Q: The target is a DUF2171 domain-containing protein from Gluconacetobacter: MIALSDIHAGMSVVGADGHPVGKVRSVEGATRLLLEDTPTDGDTHYLPTSHIVKITDQVHLDCPAATACTLFDQDLPAGENTT

The starting antibody Fv, numbered sequentially along each of its heavy (HC) and light (LC) chains, is: VH: EVQLVQSGAEVKKPGASVKVSCKASGYSFISSIWHWVRQAPGQGLEWIGYIFPKYSHTTYRRKFQGRVTMTADTSTSTVYMELSSLRSEDTAVYYCARTNVLEEDAYAFAYWGQGTLVTVSS VL: DVQVTQSPSSLSASVGDRVTITCRSSQSHKYWEDFNWLSWYLHKPGKAPQLLIYEASNRASGVPDRFSGSGSGTDFTLTISSLQPEDFATYYCQQSYMYSITFGQGTKVEIK

The predicted pose of the binder on its target:
């Protein structure tokens, strides 16, 4: 069980391959991270917290960074999208 | 220990397709990143792409997009690379390689298959 | 695609020589310039490539300490402090940028 309270703004988010996925801007609800400086476009994107496998000084995902970037902004339960 | 065993050599004519297999033994098949790299005679190493089986995600070098398809069979722990519309320039040794899923070797290809020679000749 | 160029393309050296090979990419990652996703490999005919250095400067398990790597951004160096008979091979750098991986063209190290 991961503890979302261990996630802080500014932490790097990395794929299982160690490539960067972005930096945490905020944790929004229990369900998603708002990431900034993302490799796709340098902009902000949401990533579901279900892909987090480990938290150290970085947030580690269960998949490669390129795979994680395909998971940006995916639908979450109704009312969770902020656009 | 991870061992990668590839299918045998192939001889193909221009315009055909080839499908090379890479059977992994060991653990962590679906959670590993499986790369394909080739070396043509007298040339350097050339990355083709990878597959991440857990989410069936593939990433291909732009040069190969449209001609390459990578698939995985989790029941046999085997990845496949199929290259279509073969040309003589596709003659090469094709390697599968695993990115180490342990954190000490990120982005590194620590485990390689033995290579598969594909010859494209008229 | 990012271009990755090694220098020199080949060199002749004697056992005991210090050998330096450079690797330059045409660009660094715009948003994470401090990340050093460069690896070095040794490749001999008939064998699979062997990982030497990962993340620019870390030796892979079992690699002798005569191999060292340095550099960041766009410019990287592999150094062999005292060349041994088993080190005559072709060396490749490998740069990783987000969704793609690029190898340098290789540096062949031959017996003088």
């Amino acid at each position: 069980m991961i503890a979302l309270s261990d996630i802080h703004a500014g932490m790097s988010v990395v794929g299982a391959d160690g490539h960067p996925v972005g930096k945490v801007r905020s944790v929004e609800g229990a369900t998603r991270l708002l990431l900034e400086d993302t490799p796709t476009d340098g902009d902000t994107h949401y990533l579901p917290t279900s892909h987090i496998v480990k938290i150290t000084d970085q947030v580690h995902l269960d998949c490669p960074a390129a795979t994680a970037c395909t998971l940006f902004d995916q639908d979450l339960p109704a009312g969770e999208n902020t656009t | 220990e991870v061992q990668l065993v590839q299918s045998g050599a192939e001889v193909k004519k221009p315009g055909a397709s080839v499908k090379v297999s890479c059977k992994a033994s060991g653990y962590s098949f679906i959670s590993s990143i499986w790369h394909w790299v080739r070396q043509a005679p007298g040339q350097g190493l050339e990355w083709i792409g990878y597959i991440f089986p857990k989410y069936s995600h593939t990433t291909y070098r732009r040069k190969f997009q449209g001609r390459v398809t990578m698939t995985a069979d989790t029941s046999t722990s085997t990845v496949y690379m199929e290259l279509s519309s073969l040309r003589s320039e596709d003659t090469a040794v094709y390697y599968c390689a695993r990115t180490n899923v342990l954190e000490e070797d990120a982005y590194a290809f620590a485990y390689w298959g033995q290579g598969t020679l594909v010859t494209v000749s008229s | 695609d990012v271009q990755v160029t090694q220098s020199p393309s080949s060199l002749s050296a004697s056992v005991g020589d210090r050998v330096t090979i450079t690797c330059r990419s045409s660009q660094s990652h715009k948003y994470w310039e401090d990340f050093n996703w460069l690896s070095w490999y040794l490749h001999k005919p008939g064998k699979a490539p062997q990982l030497l250095i990962y993340e620019a400067s870390n030796r892979a398990s079992g690699v002798p300490d005569r191999f060292s790597g340095s550099g960041s951004g766009t410019d990287f160096t592999l150094t062999i402090s005292s060349l041994q008979p088993e080190d005559f091979a072709t060396y490749y750098c490998q740069q990783s940028y987000m969704y793609s991986i690029t190898f340098g063209q290789g540096t062949k190290v031959e017996i003088k």

A: All structures and binding effects here are computed, not measured.

Q: What does HC I33->S do?

A: In CDR-H1, I33 rests against target D17 and P64. Serine is predicted to bind better and is carried forward. It only grazes target A16 and D17, but HC Y50 gains a hydrogen bond to D17 and HC F52 reaches A16, while HC H57 lets go of target T67 and T70. A smaller residue may let its neighbours settle closer.

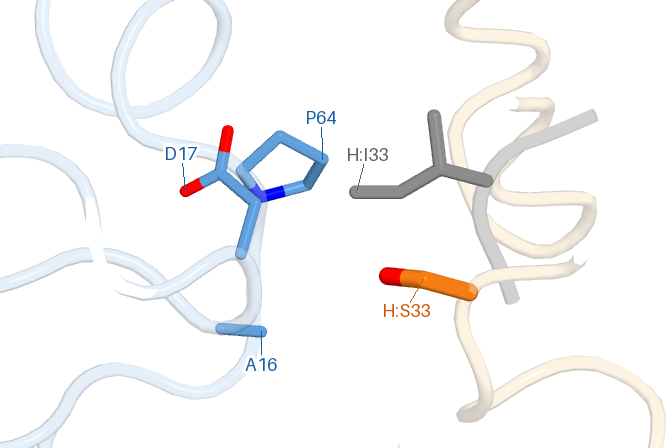
HC I33->S near target A16, D17 and P64, with the old side chain gray, the new one orange and target residues blue. Dashes in these pictures mark polar contacts in a single prediction; the text follows the consensus of the predictions, so the two can differ.

Q: And HC S33->N?

A: Serine lightly touches target A16 and D17. Asparagine is expected to hurt badly. No reliable pose emerges, so crowding is only a possible explanation.

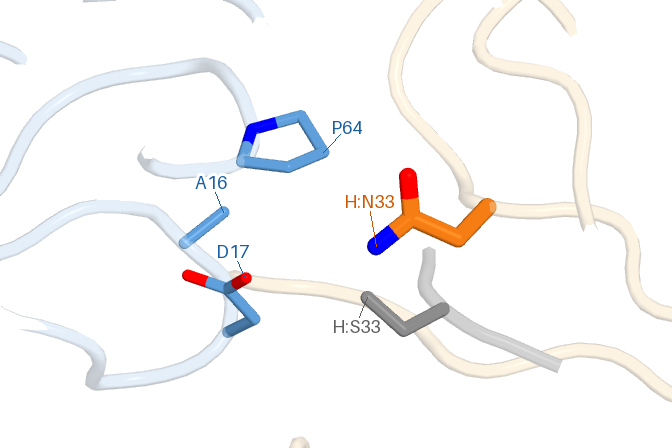
HC S33->N with target A16, D17 and P64.

Q: What about LC F35->L?

A: In the running best, this CDR-L1 ring lies against target S12, V14 and Q58. The variant is predicted to bind far better and becomes the running best. Leucine keeps V14 and Q58 and trades S12 for target P20, suggesting that a flexible aliphatic side chain fits this partly nonpolar patch better than a ring.

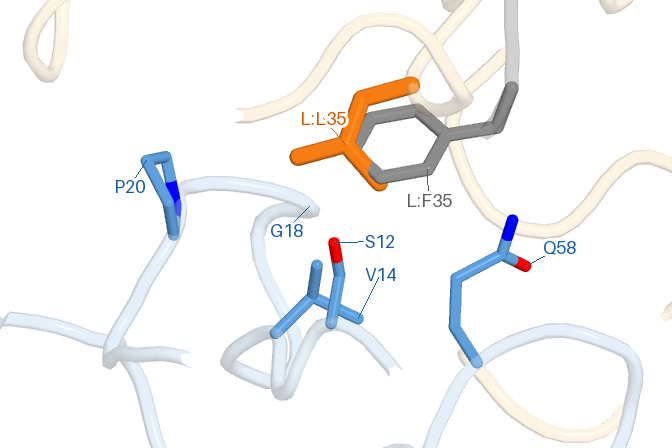
LC F35->L with target S12, V14, G18, P20 and Q58.

Q: How does LC Y97->S fare?

A: Y97, in CDR-L3, just brushes target H19. With serine, the design is predicted to bind worse. A backbone hydrogen bond to H19 appears, but the binder shifts, taking HC Y50 off target D17 and HC F52 off target A16. Those losses may outweigh the gain.

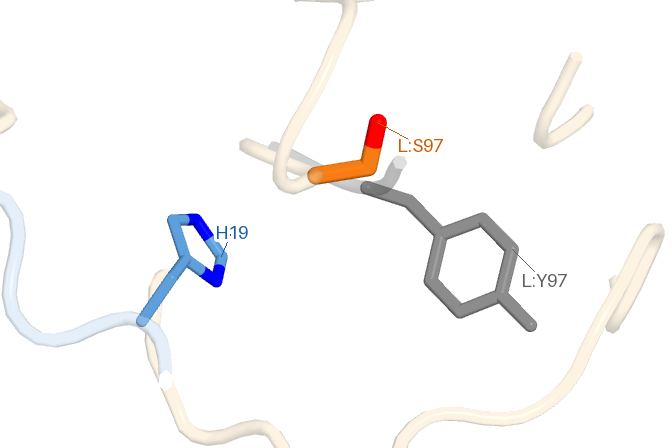
LC Y97->S by target H19, with the old binder overlaid on the new pose.

Q: What happens with HC H57->D?

A: This CDR-H2 histidine leans on target P64. The mutation is expected to hurt. Aspartate keeps that contact and adds a hydrogen bond to target T67, so the contacts do not explain the result.

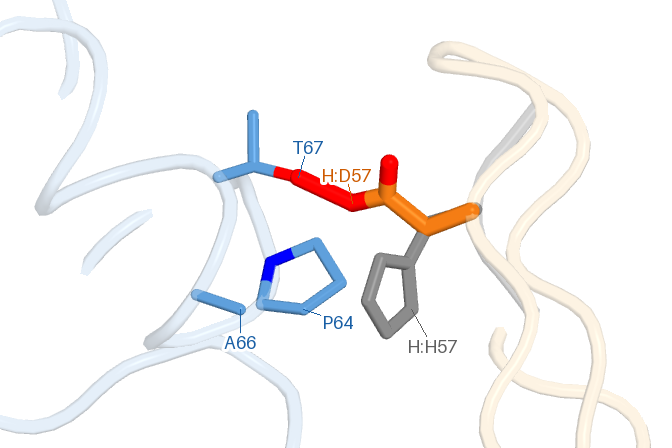
HC H57->D with target P64, A66 and T67.

Q: And HC S33->D?

A: Serine now only skims target A16. Aspartate is predicted to bind far worse. It meets target P64 in a shifted pose, where HC Y50 loses target D17 and HC F52 loses A16. Repulsion from D17 may contribute, but since isoleucine and asparagine also trail serine, size is the likelier common factor.

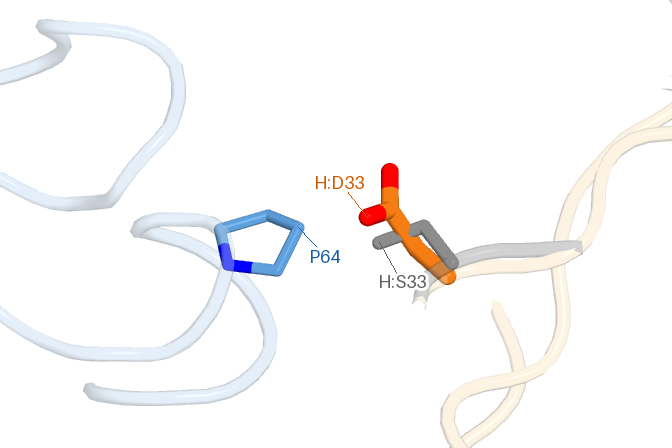
HC S33->D by target P64, with the old binder overlaid on the new pose.

Q: What does HC L102->I do?

A: L102, in CDR-H3, sits against target V53. The swap is expected to hurt greatly. Isoleucine makes no lasting contact, and neighbouring HC V101 loses target V53, H60 and its backbone hydrogen bond to target K54. Branching nearer the backbone may distort the loop.

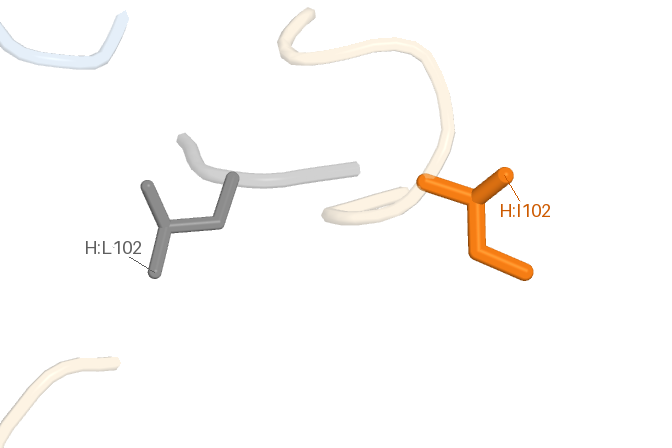
HC L102->I, with the old binder overlaid on the new pose.

Q: What about HC E103->Q?

A: E103, also in CDR-H3, makes a backbone hydrogen bond to target K54. Glutamine is predicted to bind much worse. It holds no stable contact, and the binder moves, again parting HC Y50 from target D17. The negative charge may help position the loop near that lysine, although no salt bridge is modelled.

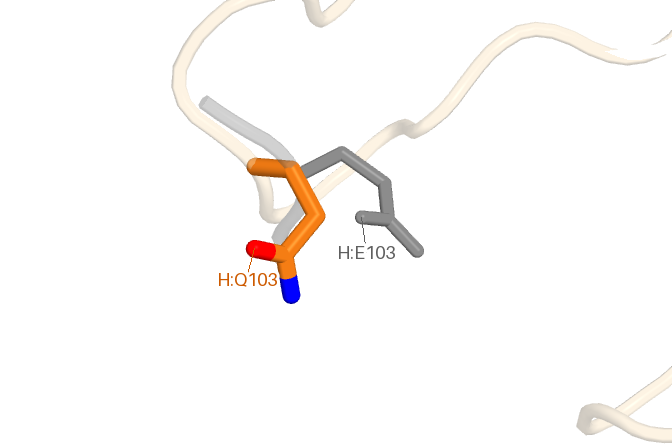
HC E103->Q, with the old binder overlaid on the new pose.

Q: How does LC L35->V compare?

A: Leucine touches target V14, P20 and Q58. Shortening it is expected to hurt. Valine keeps none of these contacts, and the pose changes. It is probably too short for this patch, whereas phenylalanine may be too bulky.

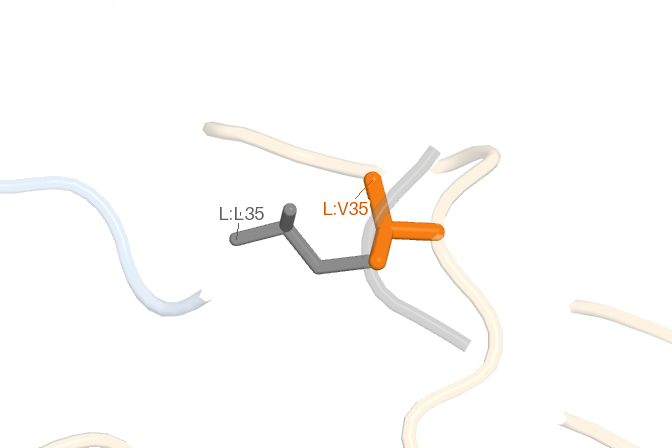
LC L35->V, with the old binder overlaid on the new pose.

Q: And HC A106->Q?

A: This CDR-H3 alanine grazes target K54. The variant is predicted to bind far worse. Glutamine makes only glancing contact with target K54, Q58 and H60. The contacts give no clear cause, though confining a larger polar group without hydrogen bonds could be costly.

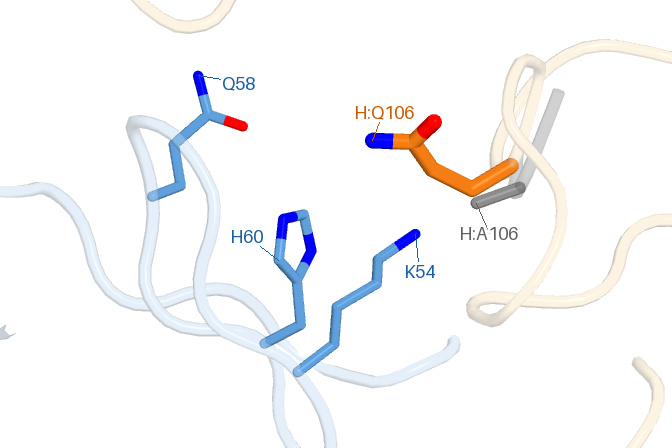
HC A106->Q with target K54, Q58 and H60.

Q: What happens with HC Y107->I?

A: From CDR-H3, Y107 lies against target V14, A16, D17, G18 and H60, and hydrogen-bonds to H60 and the backbone of target G15. Isoleucine is expected to hurt severely. The binder cannot be placed with confidence, plausibly because both the broad ring and its hydroxyl are gone.

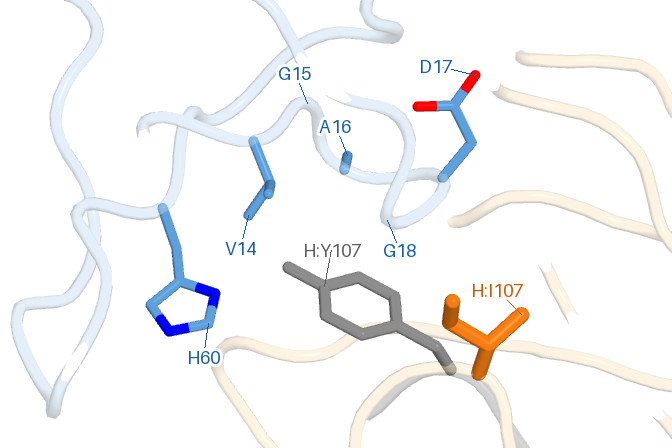
HC Y107->I, overlaid on the earlier pose, with target V14 through G18 and H60.

Q: What about HC V101->F?

A: V101, in CDR-H3, contacts target A16, V53 and H60, with a backbone hydrogen bond to target K54. Phenylalanine is predicted to bind worse. It lies on target A16, D17 and P64 in an altered pose, and HC Y50 loses D17. The ring seems too large for valine's place beside the target's strands.

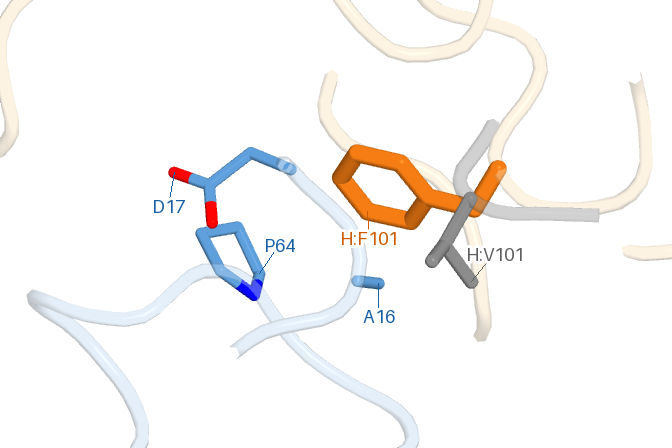
HC V101->F by target A16, D17 and P64, with the old binder overlaid on the new pose.

Q: How does LC Y97->R fare?

A: The tyrosine has only marginal contact with target H19. Arginine is expected to hurt a great deal. It brushes H19 just as lightly, leaving the outcome unexplained by contacts. Since serine also falls short, tyrosine may support the loop's own shape.

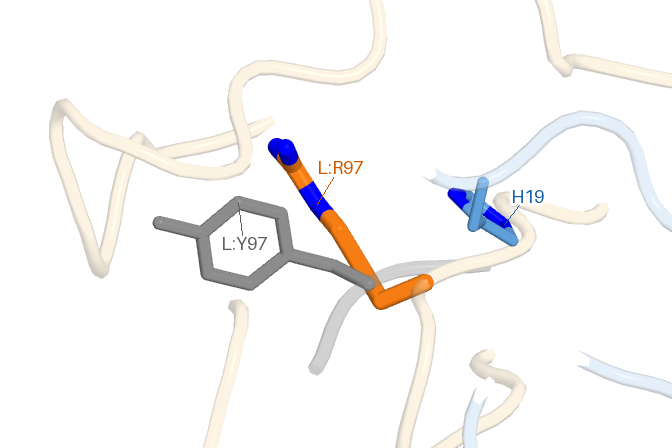
LC Y97->R by target H19, with the old binder overlaid on the new pose.

Q: And LC I101->W?

A: I101, in CDR-L3, has no consistent contact with the target. Tryptophan is expected to help and joins the running best. It rests on target D17 and H19, although HC V101 loses target A16. The large indole probably spans a gap that isoleucine cannot.

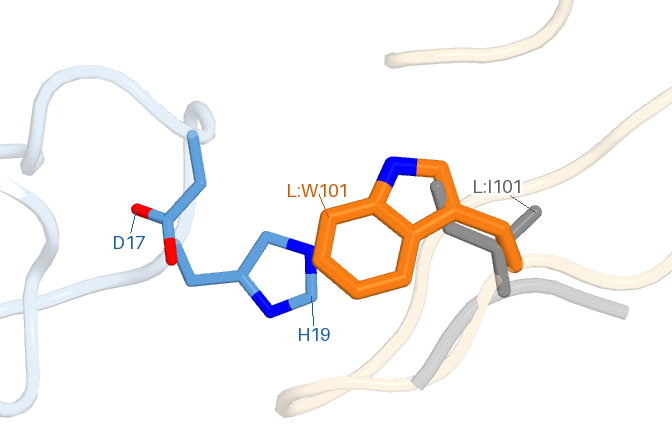
LC I101->W with target D17 and H19.

Q: What does HC Y107->E do?

A: Y107 still hydrogen-bonds to target G15 and H60 and lies along target A16 through G18. Glutamate is predicted to bind far worse. As with isoleucine, no dependable pose results, which points to loss of the tyrosine itself. A negative charge near target D17 may add to the cost.

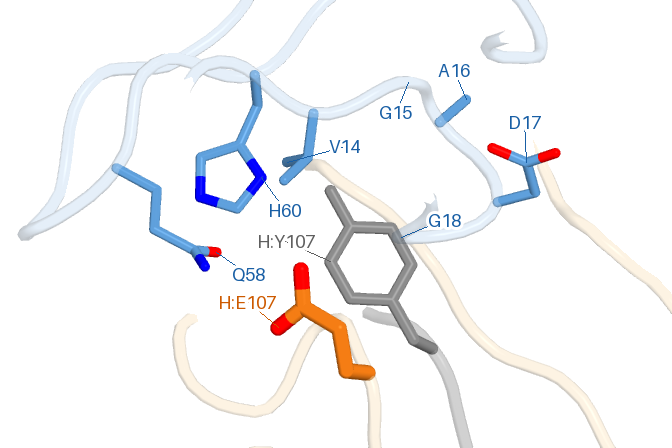
HC Y107->E with target V14 through G18, Q58 and H60.

Q: Which design is best overall?

A: The one carrying HC I33->S + LC F35->L + LC I101->W, which is predicted to bind far better than the start, with a confidently modelled interface: VH: EVQLVQSGAEVKKPGASVKVSCKASGYSFISSSWHWVRQAPGQGLEWIGYIFPKYSHTTYRRKFQGRVTMTADTSTSTVYMELSSLRSEDTAVYYCARTNVLEEDAYAFAYWGQGTLVTVSS VL: DVQVTQSPSSLSASVGDRVTITCRSSQSHKYWEDLNWLSWYLHKPGKAPQLLIYEASNRASGVPDRFSGSGSGTDFTLTISSLQPEDFATYYCQQSYMYSWTFGQGTKVEIK

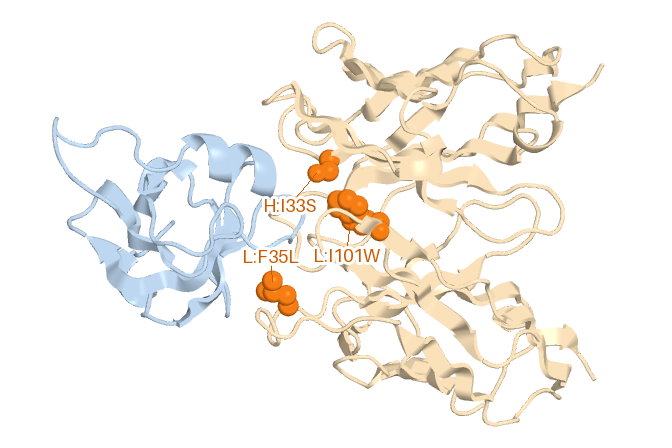
The final complex, with the target pale blue, the binder pale orange and the side chains changed from the start as orange spheres.

Q: What does this target want from a binder?

A: The predictions favor aromatic side chains around the target's G15 to P20 loop. HC Y107 supplies both packing and hydrogen bonds, HC Y50 bonds to target D17, LC W37 bonds to the backbone of target G18, and LC W101 covers target D17 and H19.

On the target's strands, they favor closely fitted aliphatic residues: LC L35 at target V14, and HC V101 and L102 at target V53, with backbone hydrogen bonds from HC V101 and E103 to target K54. Elsewhere, HC K54 forms a salt bridge with target D62, HC F52 and Y55 flank target C63, and LC W32 and D34 meet target S12, though no variant probes these positions.

The predictions also favor keeping HC 33 and 106 small and LC 97 a tyrosine. They disfavor acids at HC 33, 57 and 107, a bulky ring at HC 101 or LC 35, and even conservative swaps at HC 102 and 103. Every variant that pulls HC Y50 away from target D17 is predicted to bind worse, whatever contacts it gains.